User: The target is Glutaredoxin-C1 from flowering plants (Mesangiospermae), and the binder is an antibody Fv.

Target: MSNSNSPSSSSLSMDIDESTETRINRLISEHPVIIFTRSSSCCMCHVMRNLLFTIGVHPTVIQLDDNEIPAVPTTSDHSLTPAAFIGGICIGGLESLVALHVTGHLVPKLVQVGALWN

Starting design: VH: QVQLQQSGPRLVRPSQTLSLTCAISGDSVSNRDSSWSWIRQSPSRGLEWLGRTTVYYSGDNYYAVSVKSRITVNPDTSRNQFTLQLNSVTPEDTALYYCARNYRDPSGNSRTYYWGQGTLVTVSS VL: QSALTQPASVSGSPGQSITISCTGTSSDIGRFNYVSWYQQHPDKAPKVLLYDVSKRPSGVSSRFSGSKSGNTASLTISGLQAEDQADYHCSSLGLGGRRVFGGGTKLTVL

The predicted pose of the binder on its target:
């Protein structure tokens, strides 16, 4: 246990890091709508963000290194990115998000997880 | 028991900014199960939702299309309140302004709305 | 212009049942079950009566019930009482994530 409110206490606390998997799962649980991506500037990530923004949702976007991508709990063996999670559930990429929207399932999911308000 | 207490000027000149405050007791503006809205009411347009803010889902402000170019709704965690700013007002913005709390039960199966007392704001020369 | 259409007024006698309609489109009422109803007495803030079409908050009389068919939601008040004289507003969350309201209905109890 770090017992220092002294000048050295911050460095001891910083030496205890989460694993990549633990960090990613924590982020999924903390954010109602989160997107993991290799590049926050990619076209697919932009379109996913804009779709959600026009509905009134600003997703959390996390850029991951290539060695972190396998820790994302998706159903894809190909390390799909960008990948969206809503309420801890993997939605998938742009095609999946659009499919939820056009079938009328996206808005209810967003309400259920508290990202939208009825 | 949640209470919402509104404050702000009752008369605003055209082209100025309308600013209102909604103080919260019995809940926190940062509660993850609450969102905070402004709604106005006029004889010609009835009830009109203007926008909302949440602190938990940071930066998640959302506004009605009719006012989105002029409106800002901000939480203030230090004072446990949220505010409305509506820029460049005209007499068409004369209305009774309400703040409101939209609460969802943590189980996700029920919701309540609670409205403040209302503030009549007149926009005239 | 209100996004949802309500009759401007309705009337009824004590003890009767009345129904107030609220009509929108598939994108604001028909597709989802997010209709709410509010009662507003003169000079008072609106009070929620129903949410999610038919759910009643604690403390709201069971005389208030709600339903939806297609693009039309309905508020039914049974056993009409003098204190039910008020304005009634419907609202819904639409496809675009924005809340819209009806124009309101003035209920007169004769």
């Amino acid at each position: 246990m770090s017992n220092s409110n002294s000048p050295s206490s911050s460095s001891l606390s910083m030496d205890i890091d989460e694993s990549t998997e633990t960090r990613i799962n924590r982020l999924i649980s903390e954010h109602p709508v989160i997107i993991f991506t290799r590049s926050s500037s990619c076209c697919m990530c932009h379109v996913m963000r804009n779709l959600l923004f026009t509905i009134g949702v600003h997703p959390t976007v996390i850029q991951l290194d290539d060695n972190e991508i396998p820790a994302v709990p998706t159903t894809s063996d190909h390390s799909l990115t960008p990948a969206a999670f809503i309420g801890g559930i993997c939605i998938g990429g742009l095609e999946s998000l659009v499919a939820l929207h056009v079938t009328g399932h996206l808005v209810p999911k967003l309400v259920q997880v508290g990202a939208l308000w009825n | 028991q949640v209470q919402l207490q509104q404050s702000g000027p009752r008369l605003v000149r055209p082209s100025q900014t309308l600013s209102l405050t909604c103080a919260i007791s019995g809940d926190s503006v940062s509660n993850r199960d609450s969102s905070w809205s402004w709604i106005r009411q006029s004889p010609s347009r009835g009830l009109e939702w203007l926008g909302r803010t949440t602190v938990y889902y940071s930066g998640d402000n959302y506004y009605a299309v009719s006012v989105k170019s002029r409106i800002t709704v901000n939480p203030d965690t230090s004072r446990n309140q949220f505010t409305l700013q509506l820029n460049s007002v005209t007499p068409e913005d004369t209305a009774l302004y309400y703040c409101a709390r939209n609460y969802r039960d943590p189980s996700g199966n029920s919701r309540t709305y609670y409205w403040g007392q209302g503030t009549l704001v007149t926009v005239s020369s | 212009q209100s996004a949802l259409t309500q009759p401007a007024s309705v009337s009824g006698s004590p003890g009767q049942s009345i129904t107030i309609s609220c009509t929108g489109t598939s994108s604001d009422i028909g597709r989802f079950n997010y209709v709410s109803w509010y009662q507003q007495h003169p000079d008072k803030a609106p009070k929620v009566l129903l949410y999610d079409v038919s759910k009643r908050p604690s403390g709201v009389s069971s005389r208030f019930s709600g339903s939806k068919s297609g693009n039309t939601a309905s508020l039914t008040i049974s056993g009409l009482q003098a204190e039910d004289q008020a304005d009634y507003h419907c609202s819904s969350l639409g496809l675009g994530g924005r809340r819209v309201f009806g124009g309101g209905t003035k209920l007169t109890v004769l």

Where is the site?

Expert: It spans the target's tail, W117 and N118, the preceding helix, and patches around P32 and T54 to H58. Structures and binding outcomes here are all computed, never measured. Binder residues are marked HC (heavy chain) or LC (light chain), numbered sequentially along each chain; unmarked residues are the target's.

User: LC D52, in CDR-L2, hydrogen-bonds to N118. Does the LC D52N variant lose affinity?

Expert: No, it gains predicted affinity and becomes the working design. The neutral amide keeps that bond while others shift: HC R104 gains one to the Q112 backbone, and HC D60 loses one to H58. This rearrangement may explain the gain.

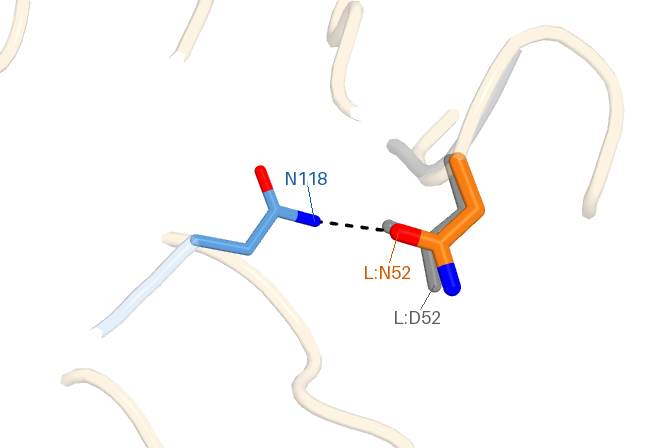
LC D52N beside N118, with the old side chain gray, the new orange and target residues blue. These views use one predicted model apiece and draw its polar contacts as dashes; only those that persist from model to model count as bonds in the text.

User: LC G97, in CDR-L3, shares a backbone hydrogen bond with I55. Is LC G97L better, worse or equivalent?

Expert: A far worse binder, as modelled. Leucine rests against I55 and V107, but the bond disappears and LC F32 leaves G104 and P108. The bulk probably prevents a close approach.

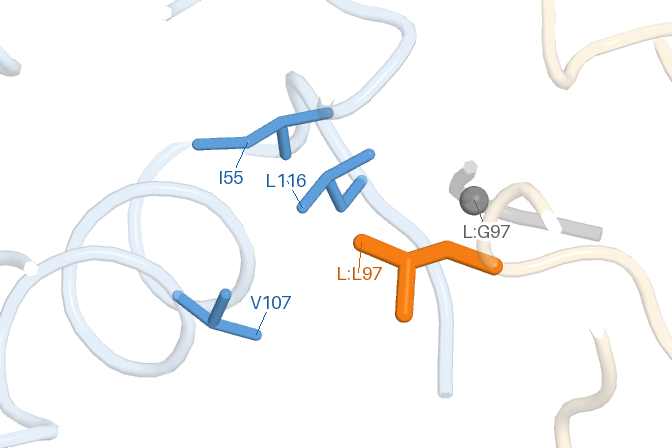
LC G97L with I55, V107 and L116.

User: HC R104, in CDR-H3, bonds to the Q112 backbone and lies against W117. Would HC R104M lose grip?

Expert: Yes, its predicted grip would loosen greatly, and no reliable binding arrangement emerges. Methionine is long but cannot donate arginine's hydrogen bonds, a likely cause.

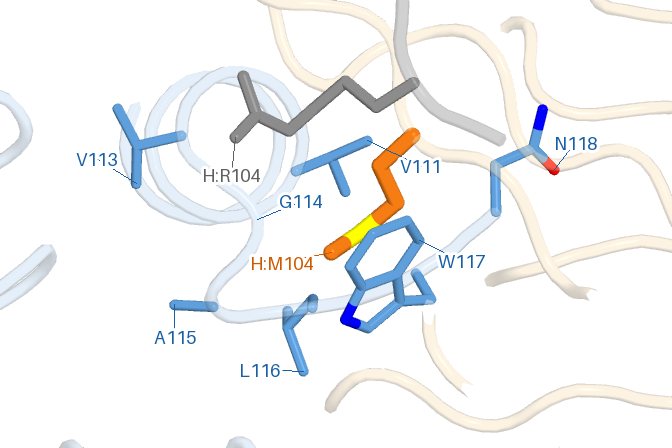
HC R104M overlaid on the earlier pose, with V111 and V113 through N118.

User: HC S58, in CDR-H2, makes no lasting target contact. Does HC S58T lose affinity?

Expert: No, predicted affinity is about the same. Threonine also stays unengaged, so its extra methyl seems immaterial. The working design keeps serine.

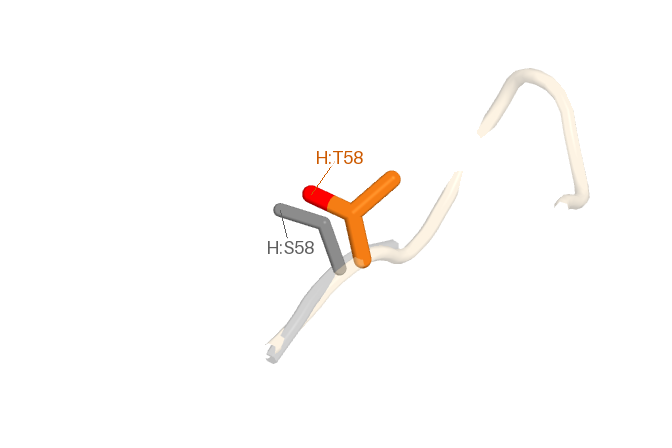
HC S58T, with no target residue close enough to draw.

User: HC N61, in the same loop, also lacks a stable contact. How does HC N61M rate?

Expert: A better predicted binder, and the mutation joins the working design. Methionine reaches G56, V57 and H58. Burying its flexible, nonpolar side chain probably outweighs a lost bond between HC Y57 and the H58 backbone.

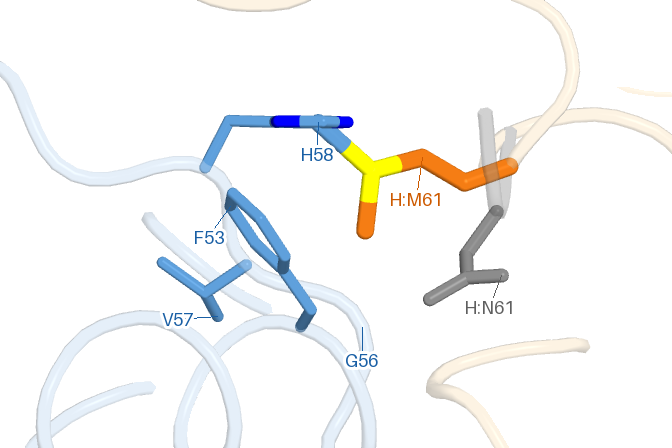
HC N61M with F53, G56, V57 and H58.

User: LC R99, in CDR-L3, presses against N118 and bonds to its backbone. Would LC R99H lose grip?

Expert: Yes, its grip is expected to loosen sharply. The binder cannot be placed with confidence. Shorter and mostly neutral, histidine probably cannot hold the target's chain end as arginine does.

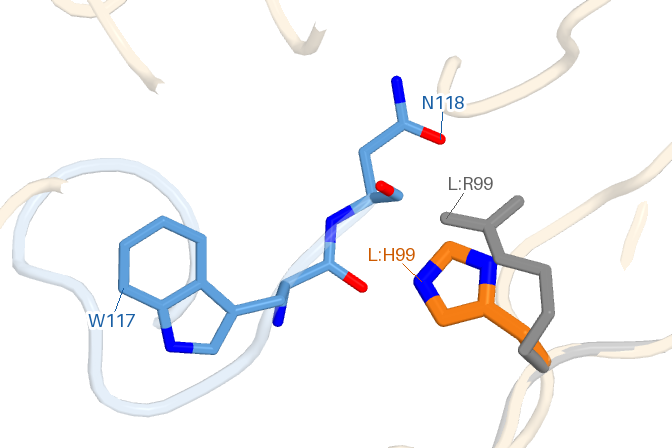
LC R99H overlaid on the earlier pose, with W117 and N118.

User: LC N52 hydrogen-bonds to N118. Does the reversal, LC N52D, lose affinity?

Expert: Yes, predicted affinity is lost, so asparagine stays. Aspartate still bonds to N118, but HC R104 loses Q112 and V113, and HC S110 loses N118. The effect seems indirect, acting through surrounding contacts.

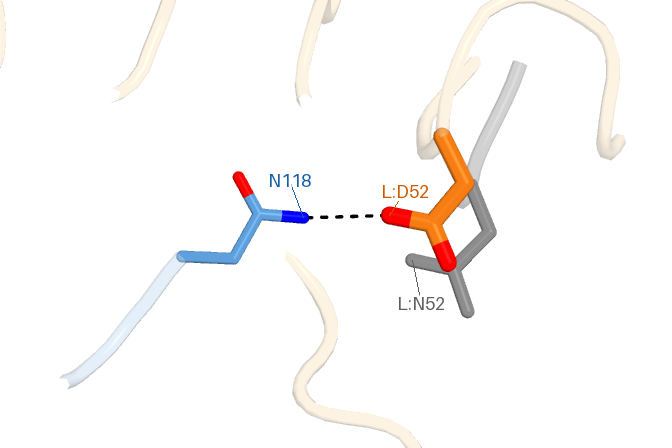
LC N52D beside N118.

User: HC R104 now touches V113 as well as W117 and the Q112 backbone. Evaluate HC R104A: better, worse or equivalent?

Expert: Far worse in the prediction, with no dependable pose. Alanine removes both reach and hydrogen bonding; together with the methionine result, this suggests arginine's charged tip matters.

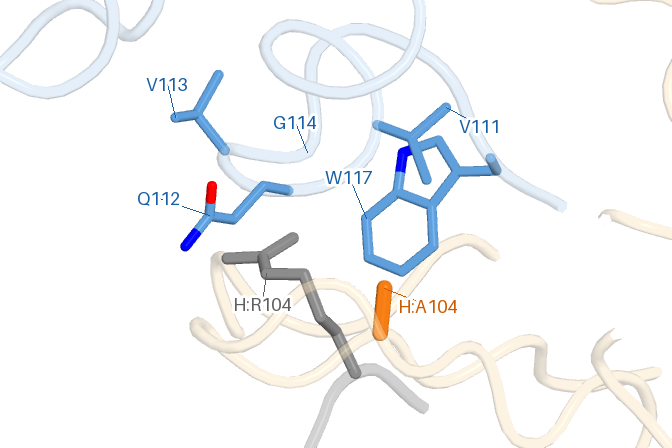
HC R104A overlaid on the earlier pose, with V111 through G114 and W117.

User: LC G96, in CDR-L3, grazes T54, I55 and G56. Would LC G96T lose grip?

Expert: Yes, its modelled grip would loosen. Threonine only brushes T54 and I55. Hydrogen bonds form elsewhere, but HC M61 leaves G56 and H58, so the branched side chain may shift the fit unfavorably.

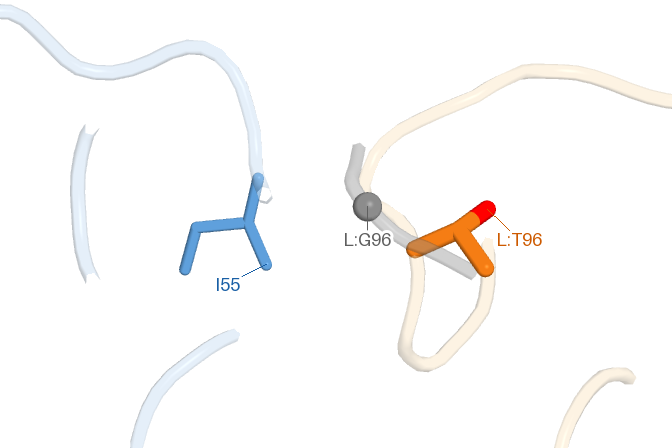
LC G96T beside I55, with the old binder overlaid on the new pose.

User: HC R32, in CDR-H1, bonds to the backbones of S29 and E30. Does HC R32Q lose affinity?

Expert: Yes, a large loss is predicted. Glutamine drops those bonds and merely skims W117, while HC M61 loses G56. It probably lacks the reach and charge that suit those backbone oxygens.

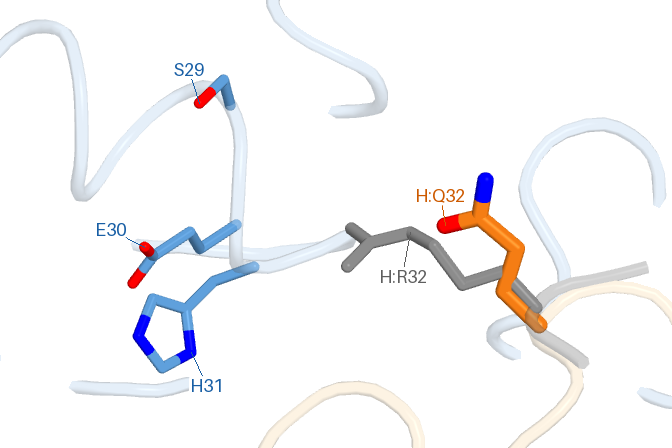
HC R32Q with S29, E30 and H31.

User: LC L93, in CDR-L3, lightly contacts V107, V111 and W117. Is LC L93Y better, worse or equivalent?

Expert: A much worse predicted binder. Tyrosine bonds to the V111 backbone and meets G114 and N118, but in a different pose. The ring may be too large for the original fit.

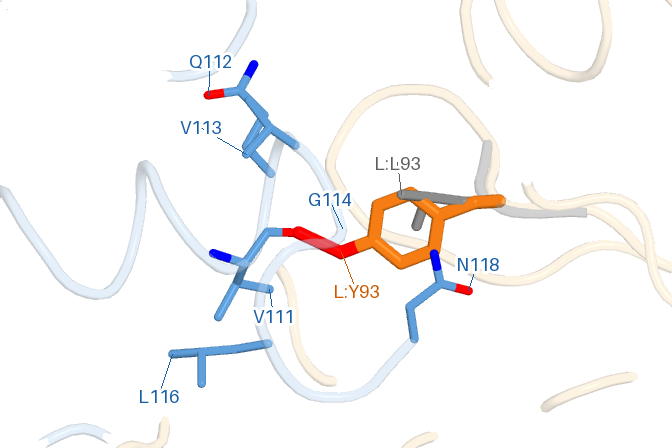
LC L93Y with V111 through G114, L116 and N118, the old binder overlaid on the new pose.

User: One variant combines HC S35M, HC R104V, HC G108T and LC R31L. Beforehand, HC S35 in CDR-H1 meets W117; HC R104 holds Q112, V113 and W117; HC G108 in CDR-H3 grazes Q112; and LC R31 in CDR-L1 bonds to the H101 backbone. Would it lose grip?

Expert: Yes, its computed grip would loosen greatly, leaving no trustworthy pose. Losing HC R104 is a plausible cause, given the single mutations there, but these four effects cannot be separated.

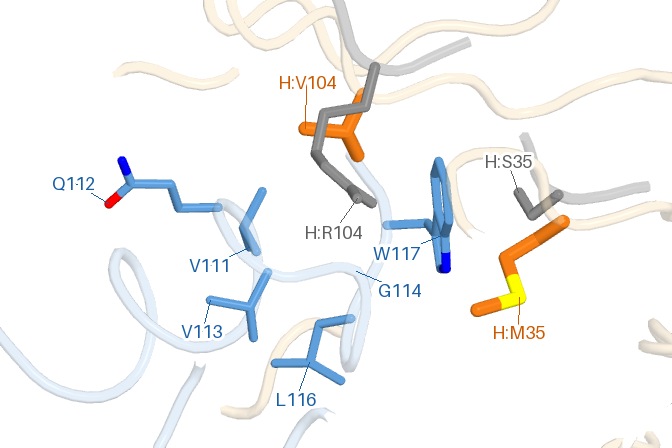
HC R104V and HC S35M overlaid on the earlier pose, with V111 through G114, L116 and W117.

User: Take HC S34R, HC R52T, HC M61G and LC L93F together. HC S34 in CDR-H1 brushes W117, HC R52 in CDR-H2 lies against it, HC M61 covers G56 to H58, and LC L93 skims V107, V111 and W117. Does this variant lose affinity?

Expert: Yes, predicted affinity falls steeply, and the placement is too uncertain to read contacts. Removing methionine's packing while reshaping the surroundings of W117 could be responsible, though no single mutation can be blamed.

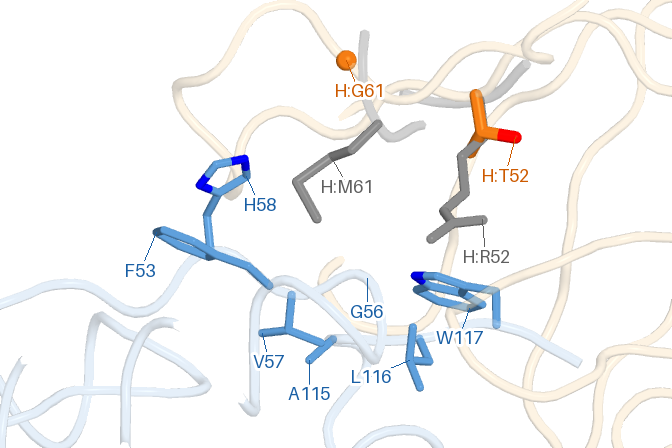
HC M61G and HC R52T overlaid on the earlier pose, with F53, G56 through H58 and A115 through W117.

User: LC F32, in CDR-L1, sits against G104, V107 and P108. How does LC F32M compare?

Expert: Far worse, by prediction. Methionine keeps V107 and P108 but loses G104. Despite new light-chain contacts, HC R32 loses E30 and HC M61 loses G56 and H58. The rigid ring may help seat the whole binder.

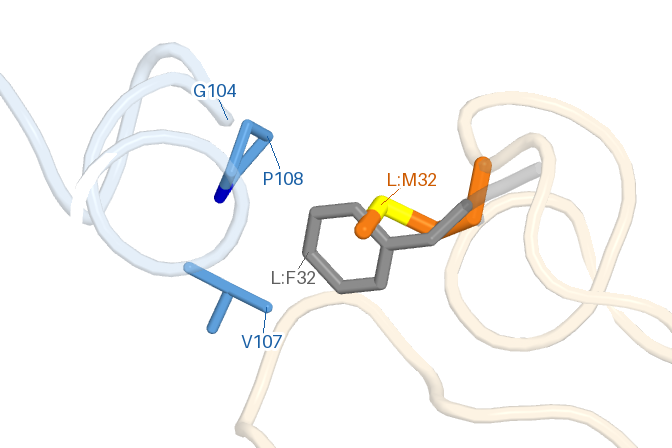
LC F32M with G104, V107 and P108.

User: Consider HC D33N, HC G108T, LC N52D and LC G94A. HC D33 in CDR-H1 grazes W117, HC G108 brushes Q112, LC N52 bonds to N118, and LC G94 in CDR-L3 has no persistent contact. Would this variant lose grip?

Expert: No, its predicted grip would tighten, making it the working design. HC N33 still grazes W117, HC T108 has no stable contact, LC D52 bonds to N118 and LC A94 brushes I55. HC R111 and HC Y113 gain hydrogen bonds to N118, perhaps outweighing contacts lost at E30, G56 and V113. No mutation earns individual credit, and LC N52D alone is unfavorable, so the others apparently offset or alter its effect.

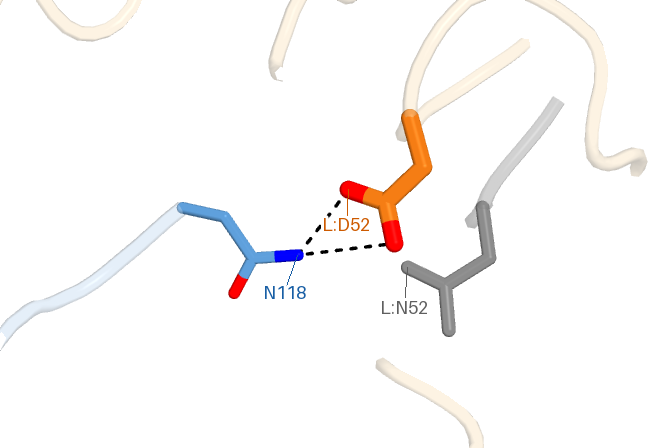
LC N52D beside N118.

User: Which design ranks best overall?

Expert: That one, predicted to bind far better than the start. It carries HC D33N, HC N61M, HC G108T and LC G94A, with LC D52 as in the starting sequence.

Its sequence: VH: QVQLQQSGPRLVRPSQTLSLTCAISGDSVSNRNSSWSWIRQSPSRGLEWLGRTTVYYSGDMYYAVSVKSRITVNPDTSRNQFTLQLNSVTPEDTALYYCARNYRDPSTNSRTYYWGQGTLVTVSS VL: QSALTQPASVSGSPGQSITISCTGTSSDIGRFNYVSWYQQHPDKAPKVLLYDVSKRPSGVSSRFSGSKSGNTASLTISGLQAEDQADYHCSSLALGGRRVFGGGTKLTVL

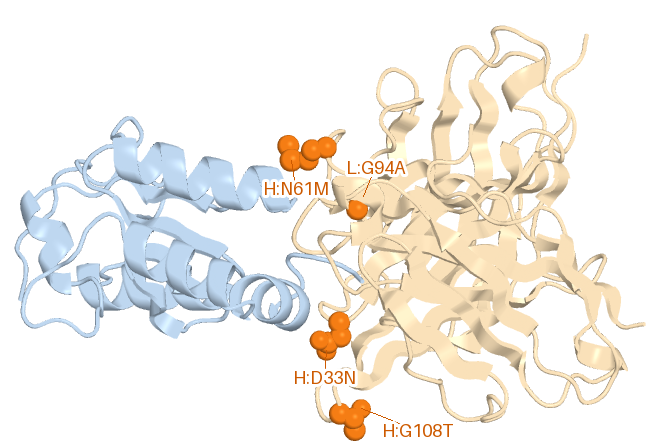
The final complex, target pale blue and binder pale orange, with side chains that differ from the start as orange spheres.

User: What does this target want from a binder?

Expert: The predictions favor enclosing its tail. HC S35, HC R52, HC T54 and HC N102 surround W117, while N118 takes hydrogen bonds from HC N102, HC R111, HC Y113, LC D52 and LC R99. They favor arginine at HC 104 and LC 99 for bonding to target backbone, and at HC 32, although its E30 bond is absent from the best design.

Elsewhere they favor packing: HC Y56 and HC Y57 against P32, flexible HC M61 beside H58, and aromatic LC F32 against V107. Keep LC G96 and LC G97, whose backbones bond to the T54 and I55 stretch. Avoid bulk at those glycines, tyrosine at LC 93, and shorter or neutral replacements for those arginines.